A minibinder and its variants against an immunity protein 30 domain

The target was an immunity protein 30 domain-containing protein from Chryseobacterium: MKDEILQIKNYIDEIDVHGSSENFEYDFCPFLQNILDNYTAKQHDDFVKEIFNSEDQHLYFIARFLDFTDYDMKGKYESSYVFCECFSKINGVEYLKCLYINLELHLMQKKCFKEGLTLSLDDIVNNLYLLINHLRDKNSIDRCLEIIENLKN

The starting design was a minibinder of 91 residues: GPTREEEERAAKAILRANADSSRAIAKRLKFLADNTPDLPEGTRALIQKFIDAVKAGEPVSIFSDEEIATLGEALVLGRRLGREFVRANFH

Predicted structure:
Amino acid sequence: MKDEILQIKNYIDEIDVHGSSENFEYDFCPFLQNILDNYTAKQHDDFVKEIFNSEDQHLYFIARFLDFTDYDMKGKYESSYVFCECFSKINGVEYLKCLYINLELHLMQKKCFKEGLTLSLDDIVNNLYLLINHLRDKNSIDRCLEIIENLKN
Amino acid sequence: GPTREEEERAAKAILRANADSSRAIAKRLKFLADNTPDLPEGTRALIQKFIDAVKAGEPVSIFSDEEIATLGEALVLGRRLGREFVRANFH
Repeated sequence: MKDEILQIKNYIDEIDVHGSSENFEYDFCPFLQNILDNYTAKQHDDFVKEIFNSEDQHLYFIARFLDFTDYDMKGKYESSYVFCECFSKINGVEYLKCLYINLELHLMQKKCFKEGLTLSLDDIVNNLYLLINHLRDKNSIDRCLEIIENLKN
Repeated sequence: GPTREEEERAAKAILRANADSSRAIAKRLKFLADNTPDLPEGTRALIQKFIDAVKAGEPVSIFSDEEIATLGEALVLGRRLGREFVRANFH
């Protein structure tokens, strides 16, 4: 299991971040699904904890995978919780630009989170402000501001 | 801010313009259908047709203007419901 987590992280390390959506959908997603399908609930929880302590590229590709596939994580961490926490932990704006589009859809799922799960809301809000400083179009900025408003009010 | 009618026109334009936006729209329409038990059956069926079309990679042009208008209204409702859920989740 530790070797498979390392295998996942090593695979992600080799992905061209600017690569095609076909490589993501048809190469990476099946690779990860095959591994996770063989995990127990405890192994999913351990995997999530490891990803939360990982680099931006690991956080990004796991969040993107969960958003694209709607993979149903076993254990105590729902997929939308993991997505939102990955978003909160990423520092690189280039990754946030790709992930924020569906962030609200995952935030909407909070009432289905298992008890005791707490989102890092201040970090999510800070990352939305960081993203706003690098967006150029009014519609994208307004979407981020609306999410911030709904989180704080 | 934008009126309800302005939001409906924007949603219709998005539905016509972009396949990547279509996947996000499909998720929001599914959310509406899953969380609105008394949604008219005709609207529910149309939402499912849209979800299926997005999965199949079919162009938005397969939908009539009347179907697009109905999906646009549903999208506005889905966006409003989503905002209410987020507000309730974090207040």

The site was largely helical. The binder's second helix lay against target Phe68, Leu105 and Met108 and the acidic Asp67, Asp70 and Glu104. Its fourth helix and terminal residue covered target Leu107 and Met108 and the stretch from Glu146 to Asn153. All structures and binding changes described here were predicted by computation rather than observed in experiments. Each round began from the best design so far, called the working design.

In round 1, p.Arg23Glu + p.Arg28Gln weakened predicted binding. Binder Arg23 had rested against target Phe68 and hydrogen-bonded to its backbone, while binder Arg28 had formed a salt bridge with target Glu104 and touched Leu105. The variant could not be placed reliably. Losing positive charge beside an acidic surface may have hurt, but the mutations were not separated.

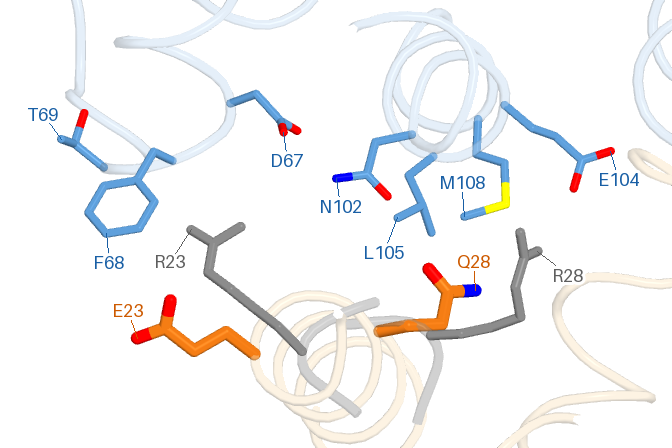
Binder p.Arg23Glu + p.Arg28Gln is overlaid on the earlier pose near target Asp67, Phe68, Glu104 and Leu105, with old side chains gray, new ones orange and target residues blue. Here and below, any dashes link polar atoms that lie close in one sampled model; the description keeps to bonds found in a majority of the models.

Under p.Arg79Gln, in round 2, predicted affinity went down. Binder Arg79, in the fourth helix, had made no persistent contact with the target, and the variant's position was uncertain, so the contacts did not explain the loss.

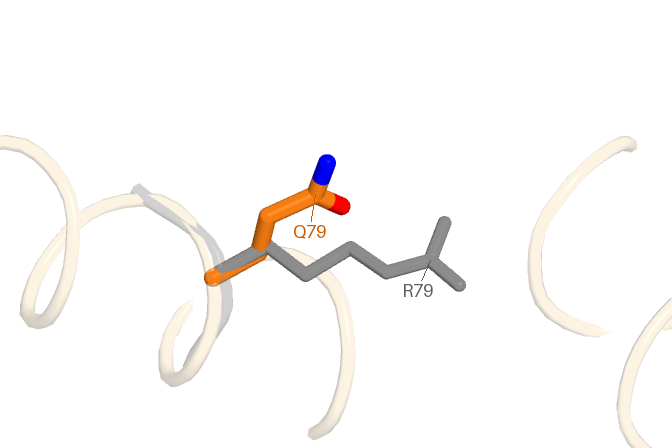
Binder p.Arg79Gln is overlaid on the earlier pose, with no target residue near enough to draw.

Round 3's p.Arg87Met + p.His91Arg was computed to be affinity-reducing. Binder Arg87 had hydrogen-bonded to target Asn150, and the binder's terminal His91 to the backbone of target Asn150 and Asn153. No dependable complex emerged. Methionine lacks arginine's hydrogen-bond donors, and arginine reaches farther than histidine, so either could have disturbed this polar region.

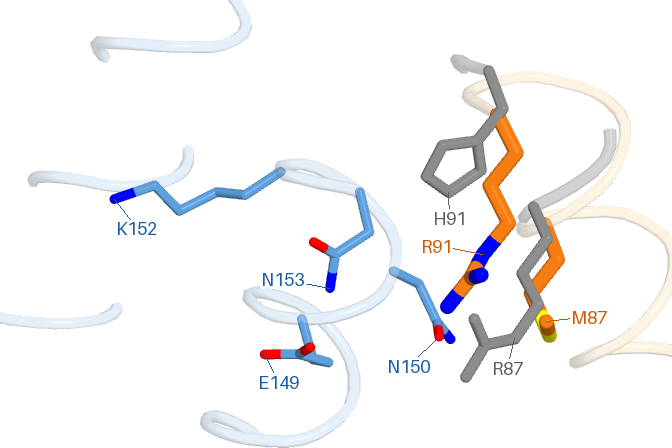
Binder p.Arg87Met + p.His91Arg is shown with target Glu149, Asn150, Lys152 and Asn153.

With p.Arg79Gln + p.Arg83Ser made in round 4, binding was expected to be far better. Binder Gln79 still had no lasting contact. One helical turn along, binder Arg83 had formed a salt bridge with target Glu146, whereas Ser83 hydrogen-bonded to both Glu146 and Asn150. Since p.Arg79Gln alone had been unfavorable, serine made the difference, at least alongside Gln79, perhaps because its short side chain let the helix settle more snugly. The pair was carried forward in the working design, although binder Arg28 now lay near the like charge of target Arg143.

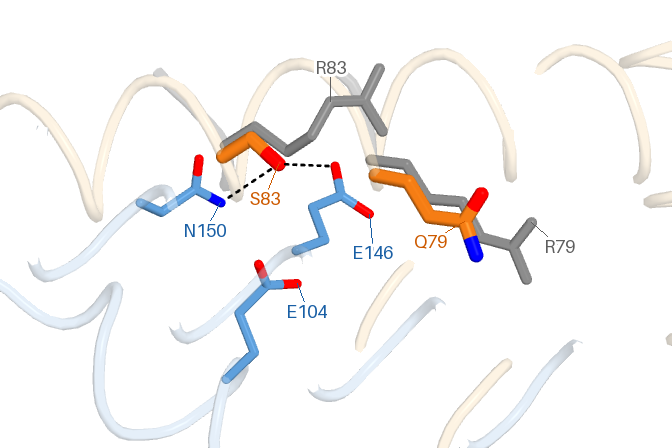
Binder p.Arg79Gln + p.Arg83Ser is shown with target Glu104, Glu146 and Asn150.

In round 5, the p.Asn89Leu variant's modelled engagement with the target faded sharply. Binder Asn89, late in the fourth helix, had hydrogen-bonded to the backbone of target Leu107 and Met108 and touched Phe113. Leucine is similar in size, but its side chain cannot form such bonds, which may explain why no clear binding mode was found.

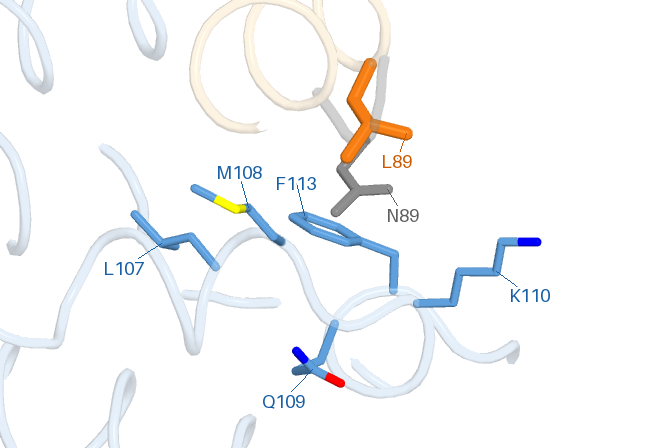
Binder p.Asn89Leu is shown beside target Leu107, Met108 and Phe113.

In round 6, p.Asn89Phe greatly weakened predicted binding. The complex was again poorly defined. A larger, aromatic surface apparently could not replace the amide's bonds to the target backbone, even with target Phe113 nearby.

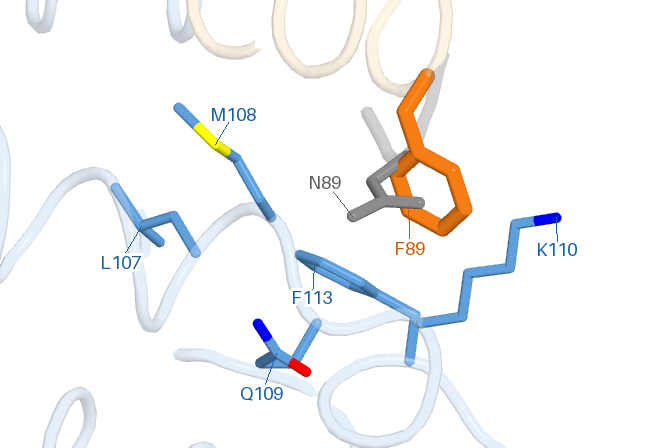
Binder p.Asn89Phe is shown beside target Leu107, Met108 and Phe113.

Under p.His91Tyr, in round 7, computed affinity fell steeply. In the working design, binder His91 hydrogen-bonded to the backbone of target Asn150, Leu151 and Asn153 and leaned on Lys152 and Asn153. The variant had no trustworthy placement. Tyrosine kept a ring, but its distant hydroxyl probably could not stand in for the nitrogens of the compact imidazole.

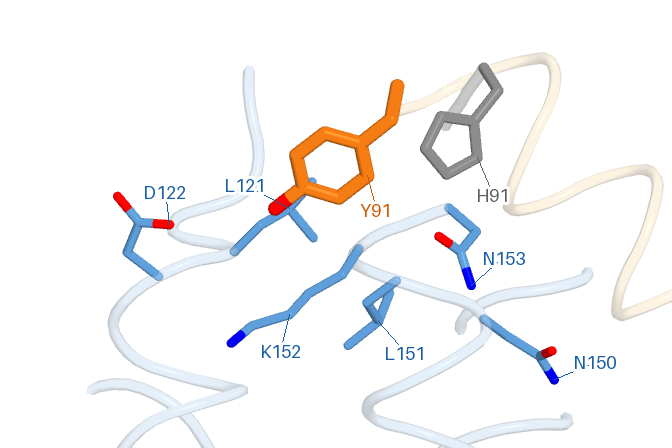
Binder p.His91Tyr is shown with target Asn150, Leu151, Lys152 and Asn153.

Round 8's p.Arg23Tyr was predicted to be affinity-reducing. Binder Arg23 had met target Phe68 through both packing and a backbone hydrogen bond, whereas Tyr23 held no consistent contact. The rigid ring seemed unable to follow the path of the flexible arginine.

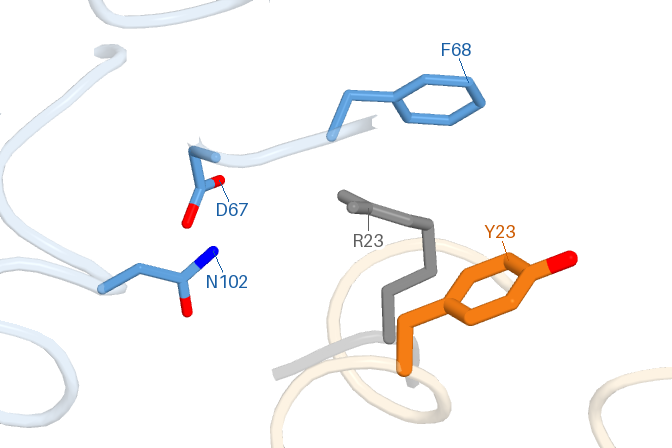
Binder p.Arg23Tyr is shown near target Asp67, Phe68 and Asn102.

With p.Ala24Glu + p.Asn89Glu made in round 9, binding was expected to be poorer. In the second helix, binder Glu24 kept alanine's contact with target Ile101 and added Asn102. Binder Glu89 gave up the bonds to target Leu107 and Met108, instead lying against Lys110 and Lys111 and hydrogen-bonding to the latter's backbone. Nearby, binder Phe90 traded target Phe113 for Lys110, binder Phe85 left target Met108, and binder His91 lost its bond to target Asn153. A carboxylate cannot donate hydrogen bonds as an amide does, which may have driven this rearrangement, though neither mutation was tested alone.

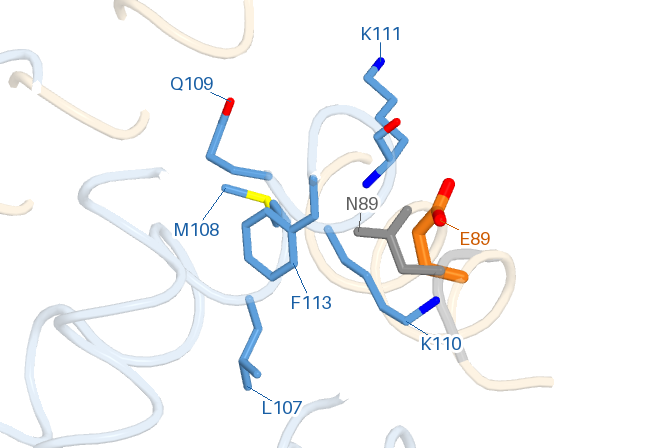
Binder p.Asn89Glu is shown with target Leu107, Met108, Lys110 and Lys111.

In round 10, the predicted engagement of the p.Ala24Leu + p.Val86Phe variant dropped markedly. Binder Ala24 had touched target Ile101, and binder Val86 had nestled among target Glu104, Leu107, Met108 and Asn150. Both replacements added bulk, making crowding plausible, but without a credible model of the complex neither could be singled out.

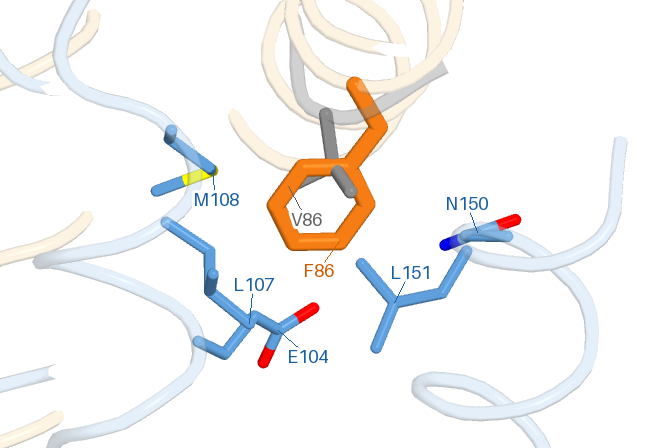
Binder p.Val86Phe is shown among target Glu104, Leu107, Met108 and Asn150.

In round 11, p.Arg23Leu weakened modelled binding. Binder Leu23 still lay against target Phe68 but lacked arginine's hydrogen bond to its backbone. Nonpolar contact alone therefore seemed insufficient, suggesting that the bond, the positive charge or both mattered.

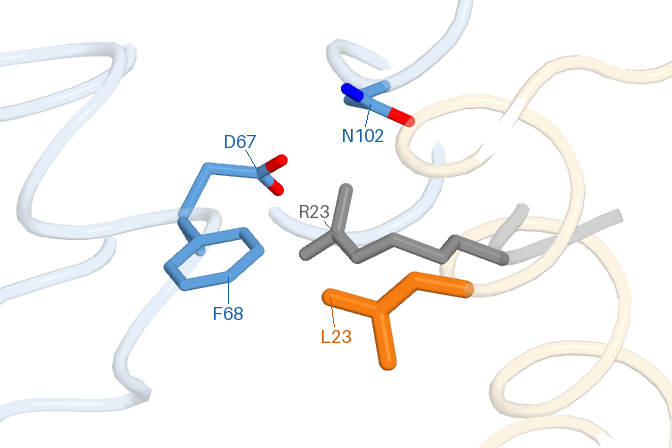
Binder p.Arg23Leu is shown near target Asp67, Phe68 and Asn102.

Under p.Lys27Tyr + p.Arg87Asn, in round 12, predicted affinity went far down. Binder Lys27 had formed salt bridges with target Asp67 and Asp70, bonded to the Asp67 backbone and touched Leu105, while binder Arg87 had bonded to target Asn150. The new contacts could not be established. Tyrosine lacks the charge to pair with the aspartates, and asparagine may have been too short, so either could have contributed.

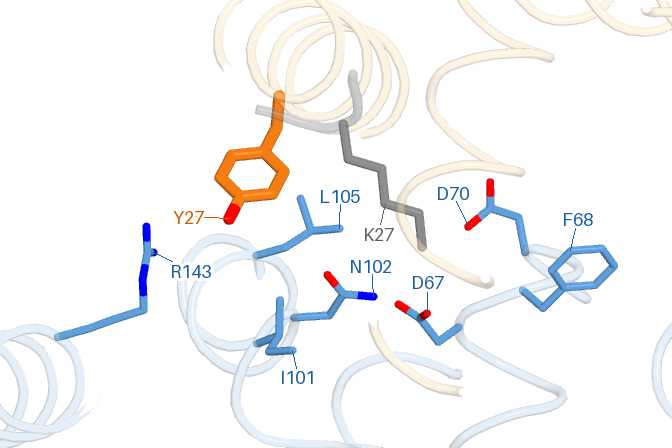
Binder p.Lys27Tyr is shown with target Asp67, Asp70 and Leu105.

Round 13's p.Val86Asn + p.Arg87Tyr was computed to be strongly affinity-reducing. No convincing arrangement was obtained. Putting an amide where binder Val86 had met target Leu107 and Met108 may have carried a desolvation cost, and tyrosine may have failed to reproduce binder Arg87's bond to target Asn150.

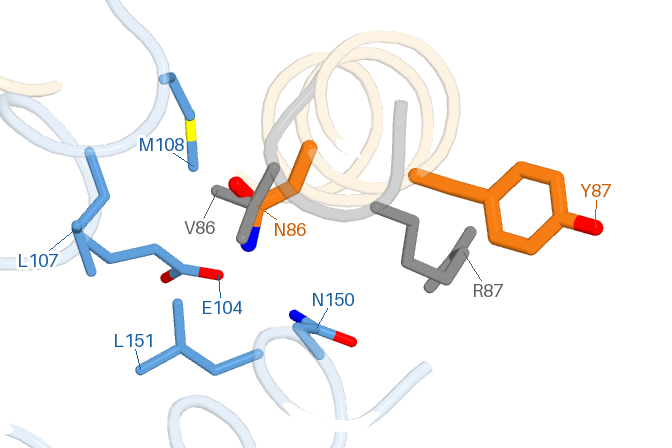
Binder p.Val86Asn + p.Arg87Tyr is shown with target Leu107, Met108 and Asn150.

With p.Arg87Asn + p.His91Tyr made in round 14, binding was expected to be much poorer. Both original side chains had formed hydrogen bonds near the end of the target chain, and the variant's placement was unresolved. Because p.His91Tyr alone had already brought a large loss, the round said little about binder Asn87.

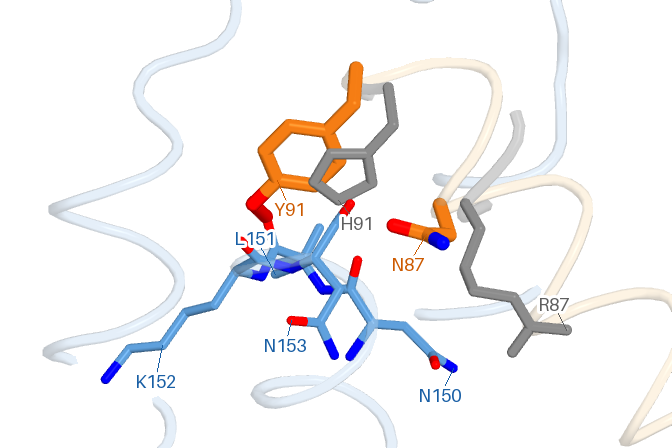
Binder p.Arg87Asn + p.His91Tyr is shown with target Asn150 through Asn153.

In round 15, the p.Arg23Lys + p.His91Phe variant's computed engagement faded greatly. Its bound geometry remained uncertain. Lysine preserved the charge near target Phe68 but not the guanidinium group, while phenylalanine offered no ring nitrogen to the target backbone around Asn150. The result resembled that of p.His91Tyr, although a cost from lysine could not be excluded.

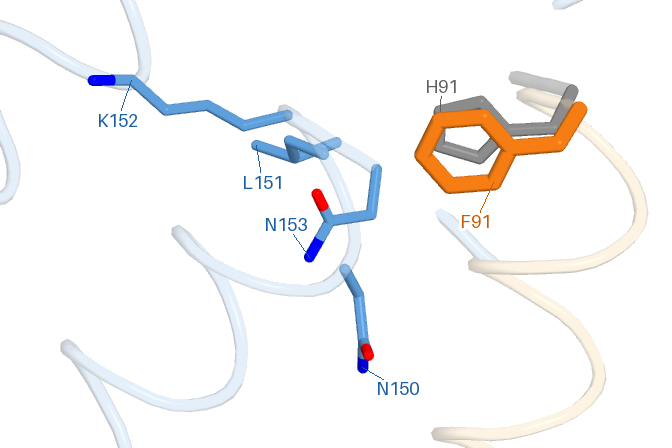
Binder p.His91Phe is shown with target Asn150 through Asn153.

In round 16, p.Arg28Tyr greatly strengthened predicted binding. Binder Arg28 had paired with target Glu104 while sitting close to the positive Arg143. Tyr28 hydrogen-bonded to both and lay against target Glu104 and Leu105. Its neutral hydroxyl can both donate and accept, so it probably suited this mixed-charge patch while relieving repulsion. Binder Gln79 also came to rest on target Arg143, and binder Ser83 gained a hydrogen bond from its backbone to target Asn150. The mutation was kept.

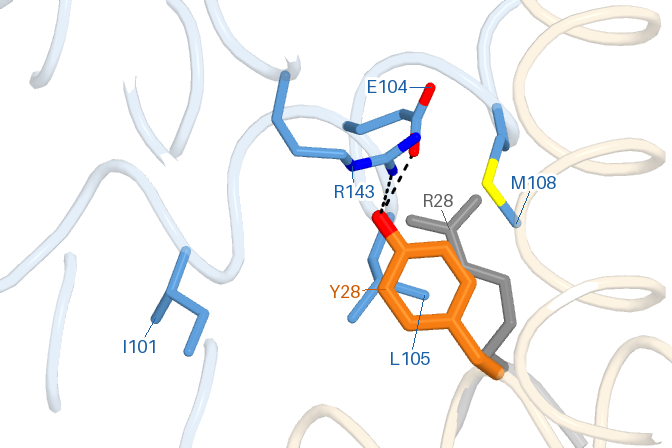
Binder p.Arg28Tyr is shown with target Glu104, Leu105 and Arg143.

The best design overall carried p.Arg28Tyr + p.Arg79Gln + p.Arg83Ser, had a confidently modelled interface and was predicted to bind far better than the start: GPTREEEERAAKAILRANADSSRAIAKYLKFLADNTPDLPEGTRALIQKFIDAVKAGEPVSIFSDEEIATLGEALVLGQRLGSEFVRANFH

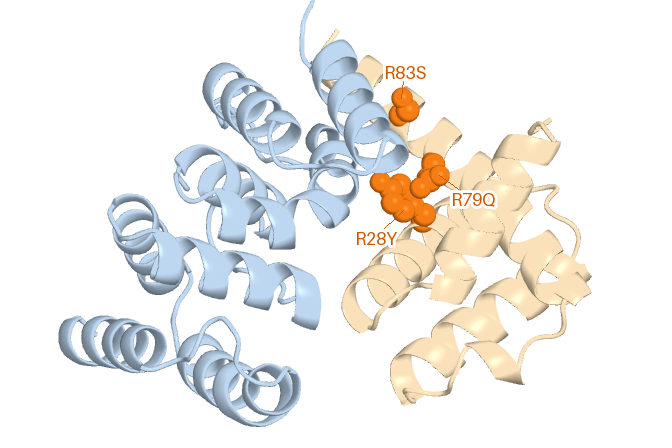
The final complex is shown with the target pale blue, the binder pale orange and the side chains changed by p.Arg28Tyr + p.Arg79Gln + p.Arg83Ser as orange spheres.

On the binder's second helix, the predictions favored Arg23 against the backbone at target Phe68, a positive Lys27 beside target Asp67 and Asp70, and a neutral, hydrogen-bonding Tyr28 between target Glu104 and Arg143. Along the fourth helix and terminus, they favored a small polar Ser83, accompanied by Gln79, and the compact Asn89 and His91 for bonding to the target backbone. Support for binder Lys27, a small Ala24, a nonpolar Val86 and a long Arg87 came only from contacts and paired mutations. Binder Phe31 covered target Met108, and binder Phe90 met target Leu107, Leu119, Leu121 and Leu151, but neither was varied. The predictions argued against like charge beside target Arg143, tentatively against bulk or polarity at binder position 86, and most clearly against exchanging the backbone-binding side chains at binder positions 89 and 91 for more hydrophobic ones.